# Varying a nanobody against a DUF2493 protein

The target was a DUF2493 domain-containing protein from Pseudomonadota.

Target sequence: MPVRIIVCGGRDYADRARVFEVLDKVHALRVIAEVIQGDAPGADSLAKEWAKARGIKHTDCPADLKSLGRRAGPVRNRYMLTLKPDGVVAFSGGRGTLDMCRAAQEAGVPVYRP

Starting nanobody, numbered sequentially along its chain: EVKLVESGGGLVQPGGSLRLSCAASGFTGIILLMGWYRQTPGKQRDLVADILLFDSTDYGDSVKGRFTISRDNTKNTVYLQMNSLKPEDTAVYYCAALTLSNIEAYYWGQGTQVTVSS

The two are predicted to dock like this:
């Protein structure tokens, strides 16, 4: 059963090998059909890179919502959840990653923290 | 056409309470955010409180602990309970909503006046 996942993590997350290892393991267990991510530096970009390298669809959801100011990130995170993902893979990160995980929990979307 | 209808404003003495309501209609799809902003003449609208899809809330610093935002998911209605009101809370209060179909701009209600005065 193919799955659609959100990938998040810190803007300063740099461990490409870890991202690839984790996503390869998830993919082997449940075929990943789509990677949804916020198009930020760090974990988001590494997940996008993984999707490209594996020929897997990626969907970019940037938080460049000018009129929303500090609401842009949290709103973008809720938007990603409206895309009906099967789960979230959350690498180490800060407040934005915490908000994504909390929103997923409230939405009933499982969160895996590798 | 999206409509936001505010109610519950009025005149109240310092220390009093008011409850504002805002009902949303005419939208399609999902409302990502509903909230309240307030404005005094000559100033920008300031965040009072908002509530996001899946119930995360935020508050302006000057109202934390005194105001509470809540939502009735079945009616697409948001409420603002305002306690311990101060003269500084006097403003026009606007309901705001952000919908999935137009994520880049708020819809605004017409505003409701709240006046806190002896």
């Amino acid at each position: 059963m193919p799955v659609r996942i959100i990938v998040c993590g810190g803007r300063d997350y740099a461990d490409r090998a870890r991202v690839f290892e984790v996503l390869d393991k998830v993919h082997a267990l449940r075929v990943i059909a789509e990677v949804i991510q916020g198009d930020a530096p760090g974990a988001d970009s590494l997940a996008k890179e993984w999707a490209k390298a594996r020929g897997i669809k990626h969907t970019d959801c940037p938080a460049d919502l000018k009129s929303l100011g500090r609401r842009a990130g949290p709103v973008r995170n809720r938007y990603m959840l409206t895309l009906k993902p099967d789960g979230v893979v959350a690498f180490s990160g800060g407040r934005g990653t915490l908000d994504m995980c909390r929103a997923a929990q409230e939405a009933g979307v499982p969160v895996y923290r590798p | 056409e999206v409509k936001l209808v505010e109610s519950g404003g009025g005149l109240v003495q310092p220390g009093g309470s008011l409850r504002l309501s805002c009902a949303a209609s005419g939208f399609t799809g999902i409302i990502l955010l509903m909230g309240w902003y307030r404005q005094t003449p000559g100033k920008q609208r300031d965040l009072v409180a908002d509530i996001l899809l899946f119930d995360s809330t935020d508050y302006g610093d000057s109202v934390k602990g005194r105001f509470t935002i809540s939502r009735d998911n079945t009616k697409n209605t948001v409420y603002l309970q305002m306690n311990s009101l101060k003269p500084e809370d006097t403003a026009v209060y606007y309901c705001a909503a952000l919908t999935l179909s137009n994520i880049e701009a708020y819809y605004w209600g017409q505003g409701t006046q709240v006046t806190v005065s002896s």

Every structure and every effect on binding described here was computed, not measured in an experiment.

## Step 1: L52E

The binder's Leu52, in CDR2, rested against the target's Pro74 and Arg78. With L52E, predicted affinity fell below that of the starting design. The variant could not be placed reliably, though glutamate may have been a poor substitute for a nonpolar contact.

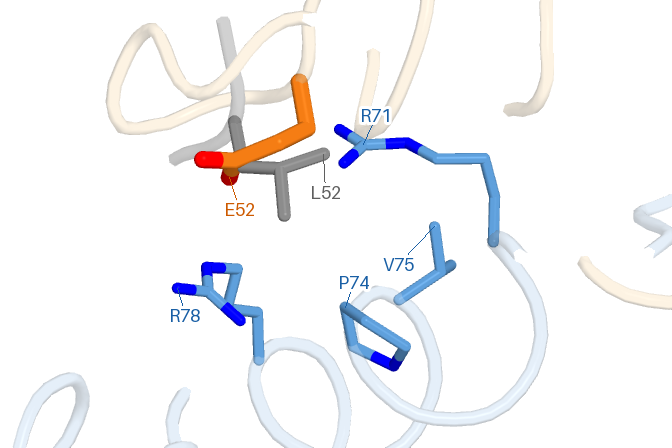
L52E, with the old side chain in gray, the new one in orange, and target residues Arg71, Pro74, Val75 and Arg78 in blue. Dashes in these pictures mark polar contacts in a single prediction; the text follows the consensus of the predictions, so the two can differ.

## Step 2: L52V

L52V shortened the same leucine while keeping it hydrophobic. Predicted binding was impaired, and the start remained the working design. Again no dependable complex emerged, but valine perhaps lacked leucine's reach.

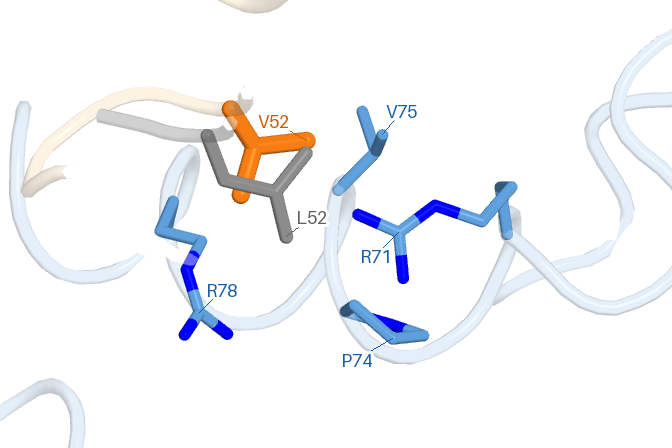
L52V beside target residues Arg71, Pro74, Val75 and Arg78.

## Step 3: L100T and E104N

In the binder's CDR3, Leu100 touched target Tyr79, and Glu104 made a backbone hydrogen bond to target Ser67. The L100T/E104N variant was predicted to be a far stronger binder and became the working design.

Thr100 touched both Tyr79 and Thr82 on the target, Asn104 kept the hydrogen bond, and binder Leu32 gained contact with target Val75. A better fit or the loss of a negative charge may have helped, but neither mutation was tried alone.

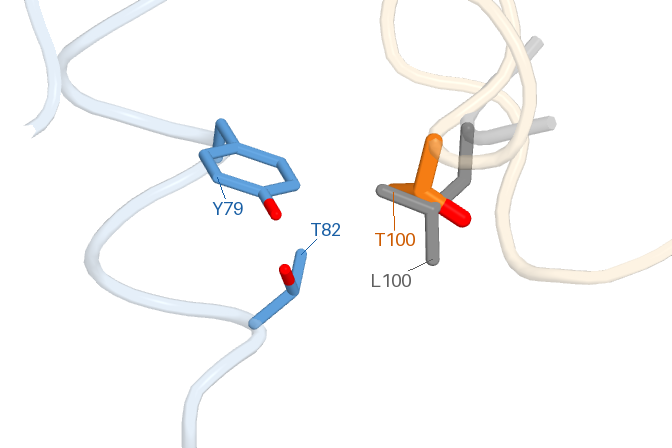
L100T with target residues Tyr79 and Thr82.

## Step 4: L32K and T100P

The binder's Leu32, in CDR1, lay against target Val75, Arg78 and Tyr79, while its Thr100 met target Tyr79 and Thr82. Together, L32K and T100P sharply decreased predicted affinity.

Lys32 lost Arg78, Pro100 made no lasting contact, and binder Ile103 left target Leu65. Charge repulsion from Arg78 or a loop constrained by proline could have contributed.

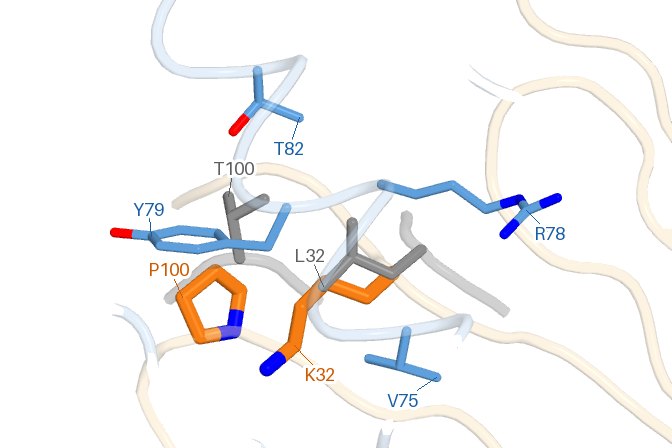
L32K and T100P with target residues Val75, Arg78, Tyr79 and Thr82.

## Step 5: L32N and F54V

L32N made the same CDR1 position polar, while F54V shrank a CDR2 side chain that touched target Arg78, Leu81, Glu106 and Ala107. Predicted binding was far worse than the working design's. The complex was too uncertain to interpret, though both mutations removed hydrophobic surface.

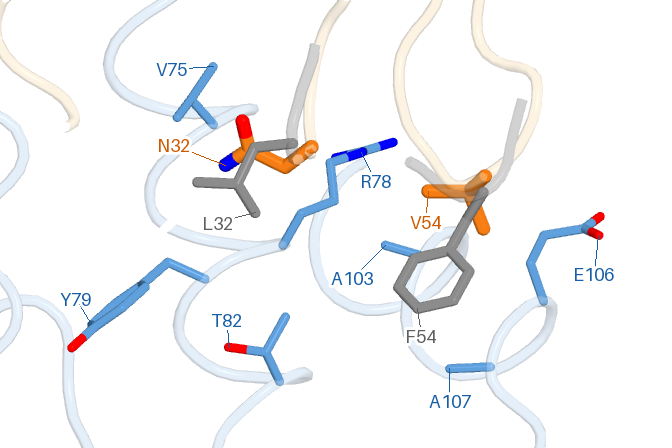
F54V and L32N, overlaid on the earlier design's pose, near target residues Val75, Arg78, Tyr79, Glu106 and Ala107.

## Step 6: F54V

Here the binder's Phe54 alone became valine. Relative to the working design, predicted affinity dropped steeply. Val54 still touched target Arg78, Glu106 and Ala107 but no longer reached Leu81, and binder Leu32 lost target Val75. The aromatic ring probably filled space that valine could not.

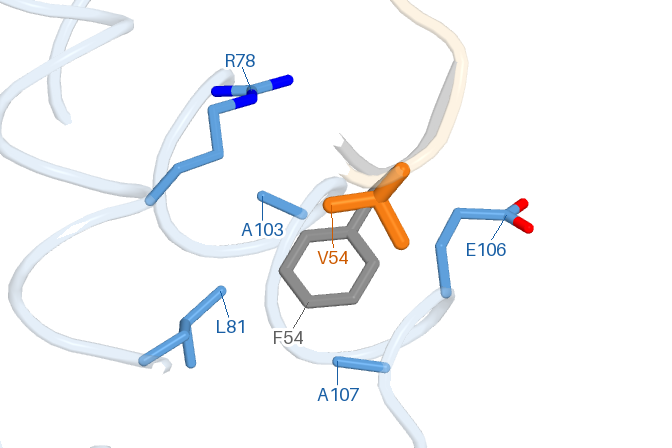
F54V among target residues Arg78, Leu81, Ala103, Glu106 and Ala107.

## Step 7: L32F and D58S

L32F enlarged the CDR1 leucine. D58S replaced a CDR2 aspartate that formed a salt bridge with target Arg70 and leaned on Arg71. Predicted binding was severely impaired. No reliable arrangement was found, so crowding at position 32 and loss of the salt bridge remained only possible causes.

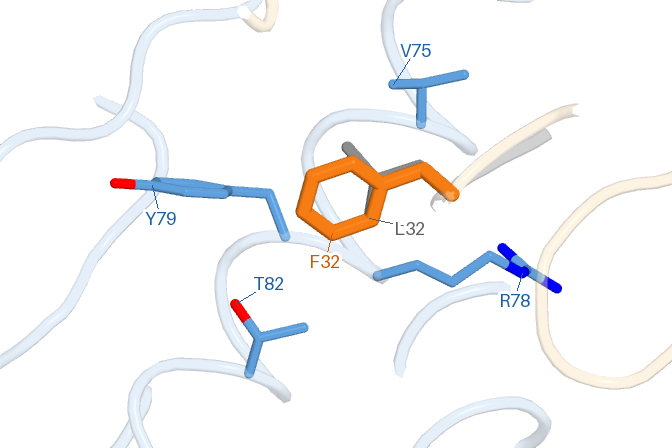
L32F with target residues Val75, Arg78, Tyr79 and Thr82.

## Step 8: D50W and L53W

In CDR2, the binder's Asp50 formed a salt bridge with target Arg71, and its Leu53 met target Arg78 through packing and a backbone hydrogen bond. The variant with tryptophan at both positions was predicted to be a much weaker binder. Its placement was uncertain, but added bulk and lost charge were plausible costs.

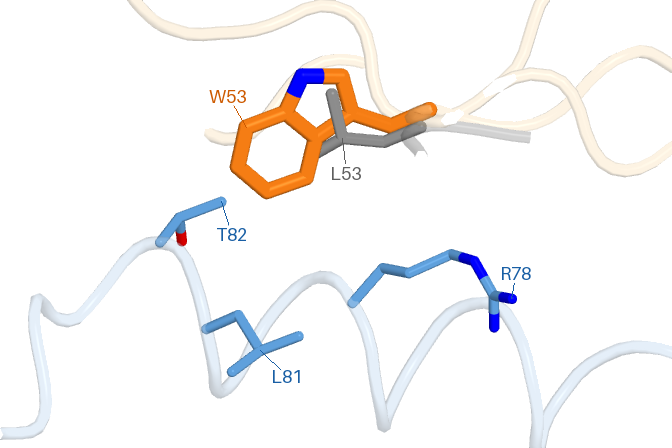
L53W near target residues Arg78, Leu81 and Thr82.

## Step 9: L53Y and Y106W

L53Y replaced the same leucine beside target Arg78, and Y106W enlarged a CDR3 residue lying on target Leu68. The pair greatly decreased predicted affinity.

Trp106 kept Leu68 and hydrogen-bonded to target Ser67, while Tyr53 traded Arg78 for target Thr82. Binder Phe54 also lost target Glu106. These losses may have outweighed the gains, which included new contacts with target Arg70 and Arg71.

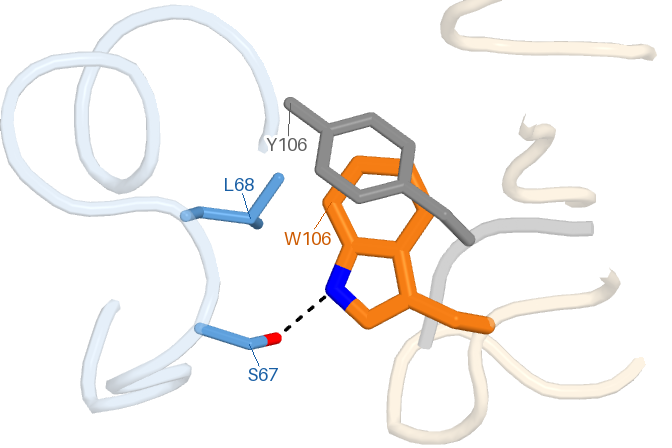
Y106W with target residues Ser67 and Leu68.

## Step 10: L52K

L52K put a positive charge where the working design's leucine touched target Arg71, Pro74 and Arg78. Predicted binding was far worse than before. The nanobody adopted a different pose, with Lys52 against target Thr82 and Leu83. Lysine probably suited neither the nonpolar contact nor the arginines flanking it.

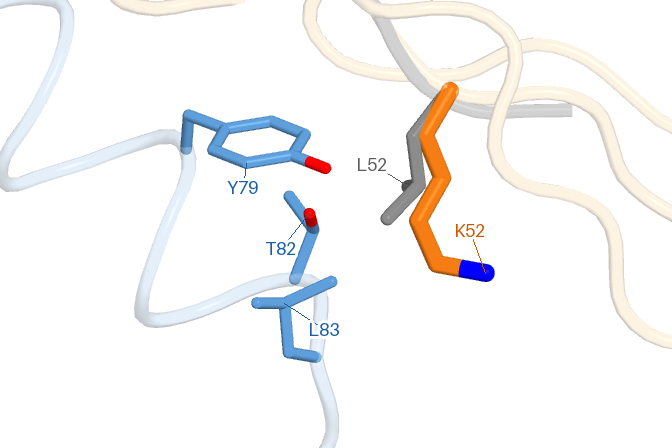
L52K, with the old binder overlaid on the new pose, beside target residues Tyr79, Thr82 and Leu83.

## Step 11: S56Y

The binder's Ser56, in CDR2, only grazed target Arg71 and Arg78. Predicted affinity was roughly maintained with S56Y, which was not kept.

Tyr56 settled against target Pro74 and Arg78, and binder Asp58 gained a salt bridge with target Arg71. Other contacts came and went, so gains and losses may have cancelled.

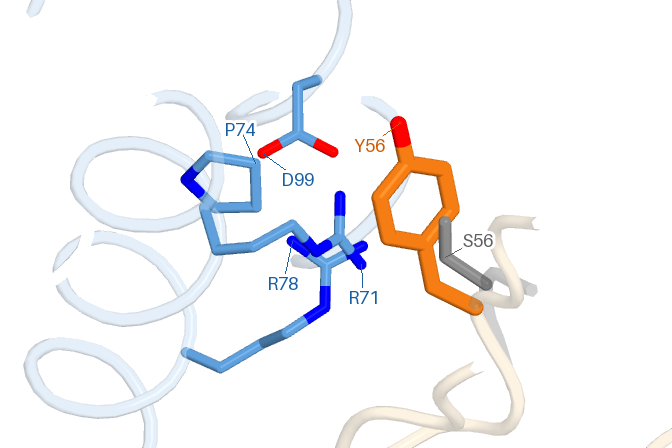
S56Y with target residues Arg71, Pro74, Arg78 and Asp99.

## Step 12: D50P and S56Q

D50P removed the aspartate paired with target Arg71, and S56Q lengthened the lightly engaged serine. Modelled binding was badly impaired.

Pro50 touched Arg71 without a salt bridge, Gln56 hydrogen-bonded to target Arg78, and packing shifted around target Val75. Since position 56 had tolerated tyrosine, D50P seemed the likelier cause, though it was not isolated.

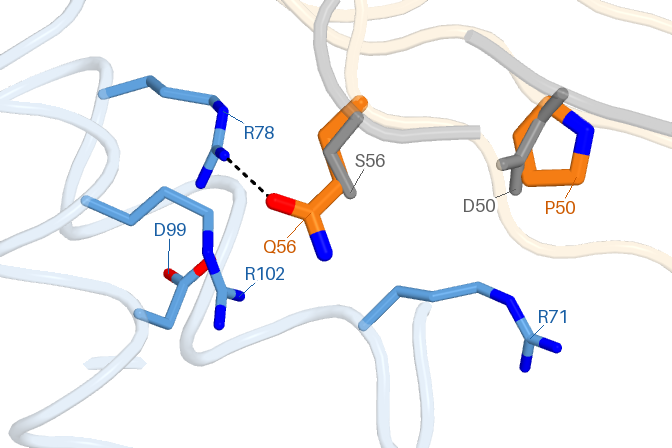
S56Q and D50P with target residues Arg71, Arg78, Asp99 and Arg102.

## Step 13: L33I and L98I

The binder's Leu33, in CDR1, scarcely reached target Val75, while its Leu98, in CDR3, touched target Leu68 and Val75. The variant with isoleucine at both positions was predicted to be a stronger binder and became the working design.

Ile33 now sat against Val75, and Ile98 kept both partners. Binder Leu52 also reached Val75, and Asn104 met target Asp64, though Ile103 lost target Leu65. Closer packing around Val75 may explain the pair's benefit.

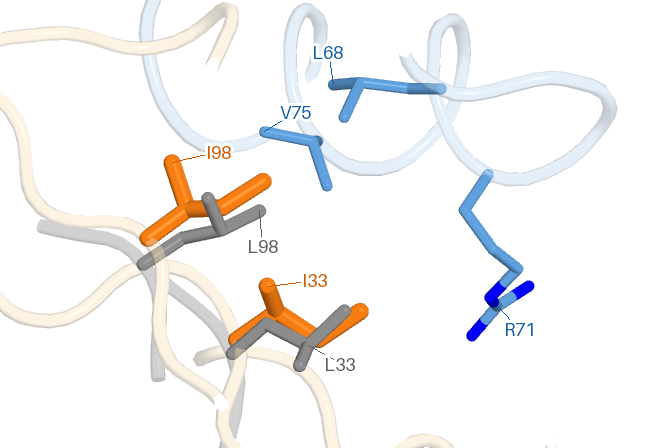
L98I and L33I with target residues Leu68, Arg71 and Val75.

## Step 14: L52E and N104R

The binder's Leu52 now touched target Pro74, Val75 and Arg78, and its Asn104 touched target Asp64. After L52E and N104R, predicted binding was far worse than the working design's.

Both new residues formed salt bridges, Glu52 with Arg78 and Arg104 with Asp64. However, position 52 lost Pro74 and Val75, and binder Leu53 lost its hold on Arg78. Charge pairing apparently could not repay the lost packing.

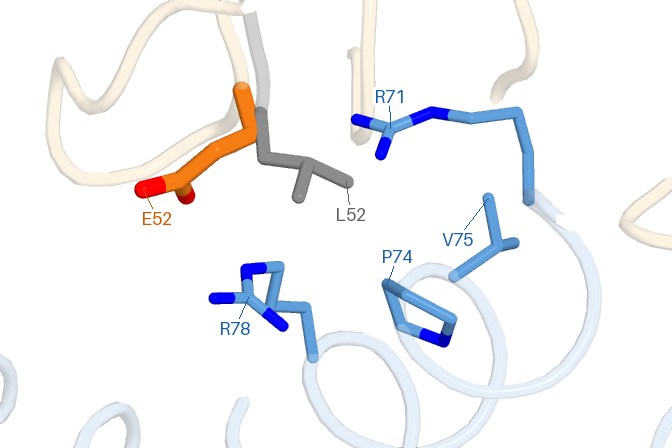
L52E among target residues Arg71, Pro74, Val75 and Arg78.

## Step 15: I98V

I98V trimmed a carbon from the CDR3 residue touching target Leu68 and Val75. Predicted affinity increased, and the mutation joined the working design.

Val98 kept only Leu68, but binder Ile103 gained target Arg76, and Asn104 recovered its backbone hydrogen bond to target Ser67. The smaller side chain may have let the loop settle more comfortably.

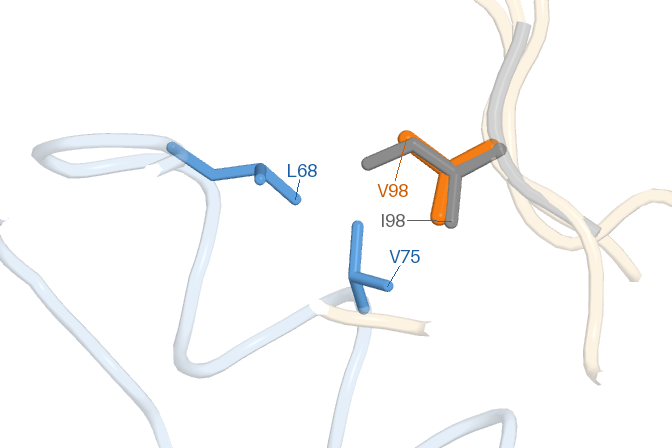
I98V with target residues Leu68 and Val75.

## Step 16: S56R

The binder's Ser56 now brushed target Arg78, Arg102 and Glu106. Predicted binding was essentially preserved under S56R, and the working design stayed unchanged.

Arg56 formed a salt bridge with target Asp99 but sat close to the positive Arg71 and Arg78, while binder Asp58 lost its bridge to target Arg70. These effects probably offset one another.

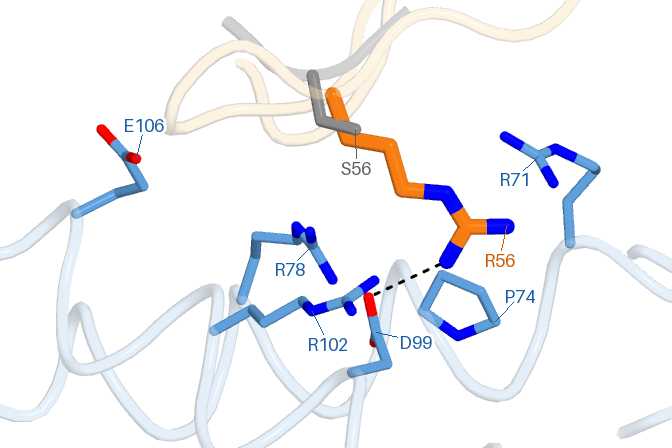
S56R among target residues Arg71, Arg78, Asp99, Arg102 and Glu106.

## Step 17: I103D

The binder's Ile103, in CDR3, lay against target Arg76 and Tyr79. The I103D variant was predicted to be a far weaker binder than the working design. Asp103 found no stable partner, and neighbouring Asn104 lost its hydrogen bond to target Ser67. A short, charged side chain was probably ill suited to covering the tyrosine ring.

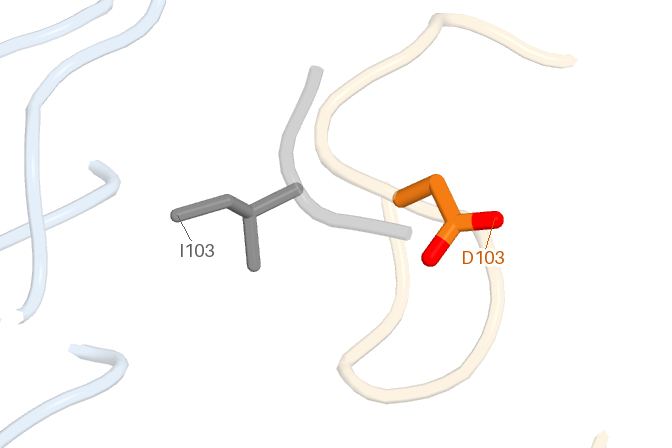
I103D, with the old binder overlaid on the new pose and no target residue near enough to draw.

## Step 18: L32V and L52D

The binder's Leu32 and Leu52 both touched target Val75 and Arg78, and also reached Tyr79 and Pro74, respectively. L32V and L52D together greatly decreased predicted affinity.

Of those partners, each new residue kept only Arg78. Asp52 formed a salt bridge with it but also approached the negative target Glu106. Lost hydrophobic packing again seemed the likely cost.

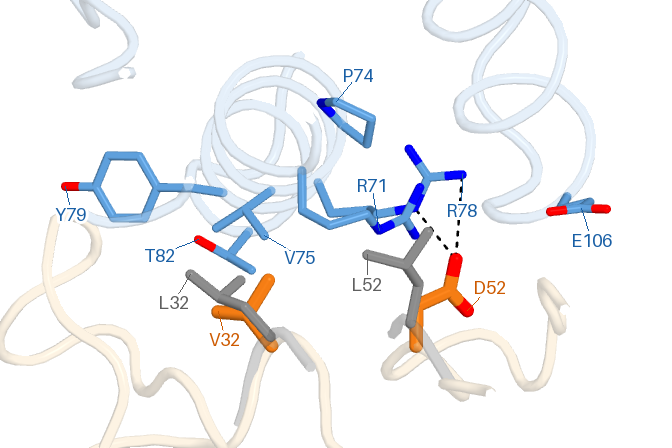
L52D and L32V with target residues Pro74, Val75, Arg78, Tyr79 and Glu106.

## The best design and what this target wants

The design from step 15 ranked highest, with predicted binding far better than the start's. It carried L33I, L98V, L100T and E104N.

Final sequence: EVKLVESGGGLVQPGGSLRLSCAASGFTGIILIMGWYRQTPGKQRDLVADILLFDSTDYGDSVKGRFTISRDNTKNTVYLQMNSLKPEDTAVYYCAAVTTSNINAYYWGQGTQVTVSS

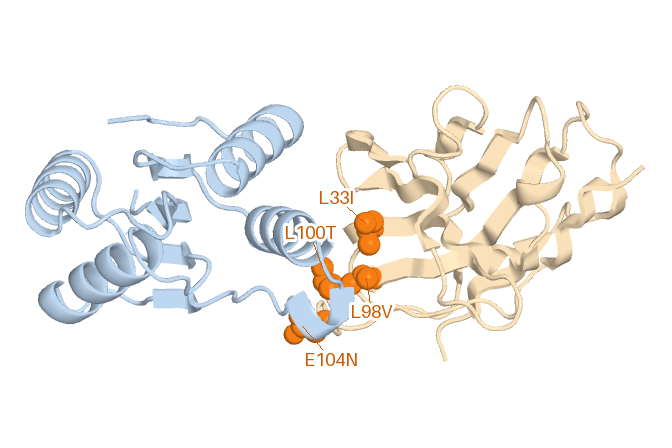
The final complex, with the target in pale blue, the binder in pale orange and side chains that differ from the start as orange spheres.

The predictions favored hydrophobic cover over the target's helical surface around Val75, Arg78 and Tyr79. On the binder, that meant leucines at 32 and 52, a large aromatic Phe54, and Ile103, supported by Ile33 and Leu53. Acidic Asp50 and Asp58 complemented the target's Arg71 and Arg70, although neither was mutated alone.

In CDR3, the predictions preferred valine to isoleucine at 98 and favored the small, polar Thr100 and Asn104 as a pair. Position 56 accepted larger residues without clear benefit.

They disfavored charge at binder position 52, aspartate at 103, and shrinking Leu52 or Phe54. Every variant that replaced Leu32 or introduced proline or tryptophan also fared poorly, always alongside another mutation. Even on this arginine-rich surface, new salt bridges did not rescue predicted binding when hydrophobic packing was lost.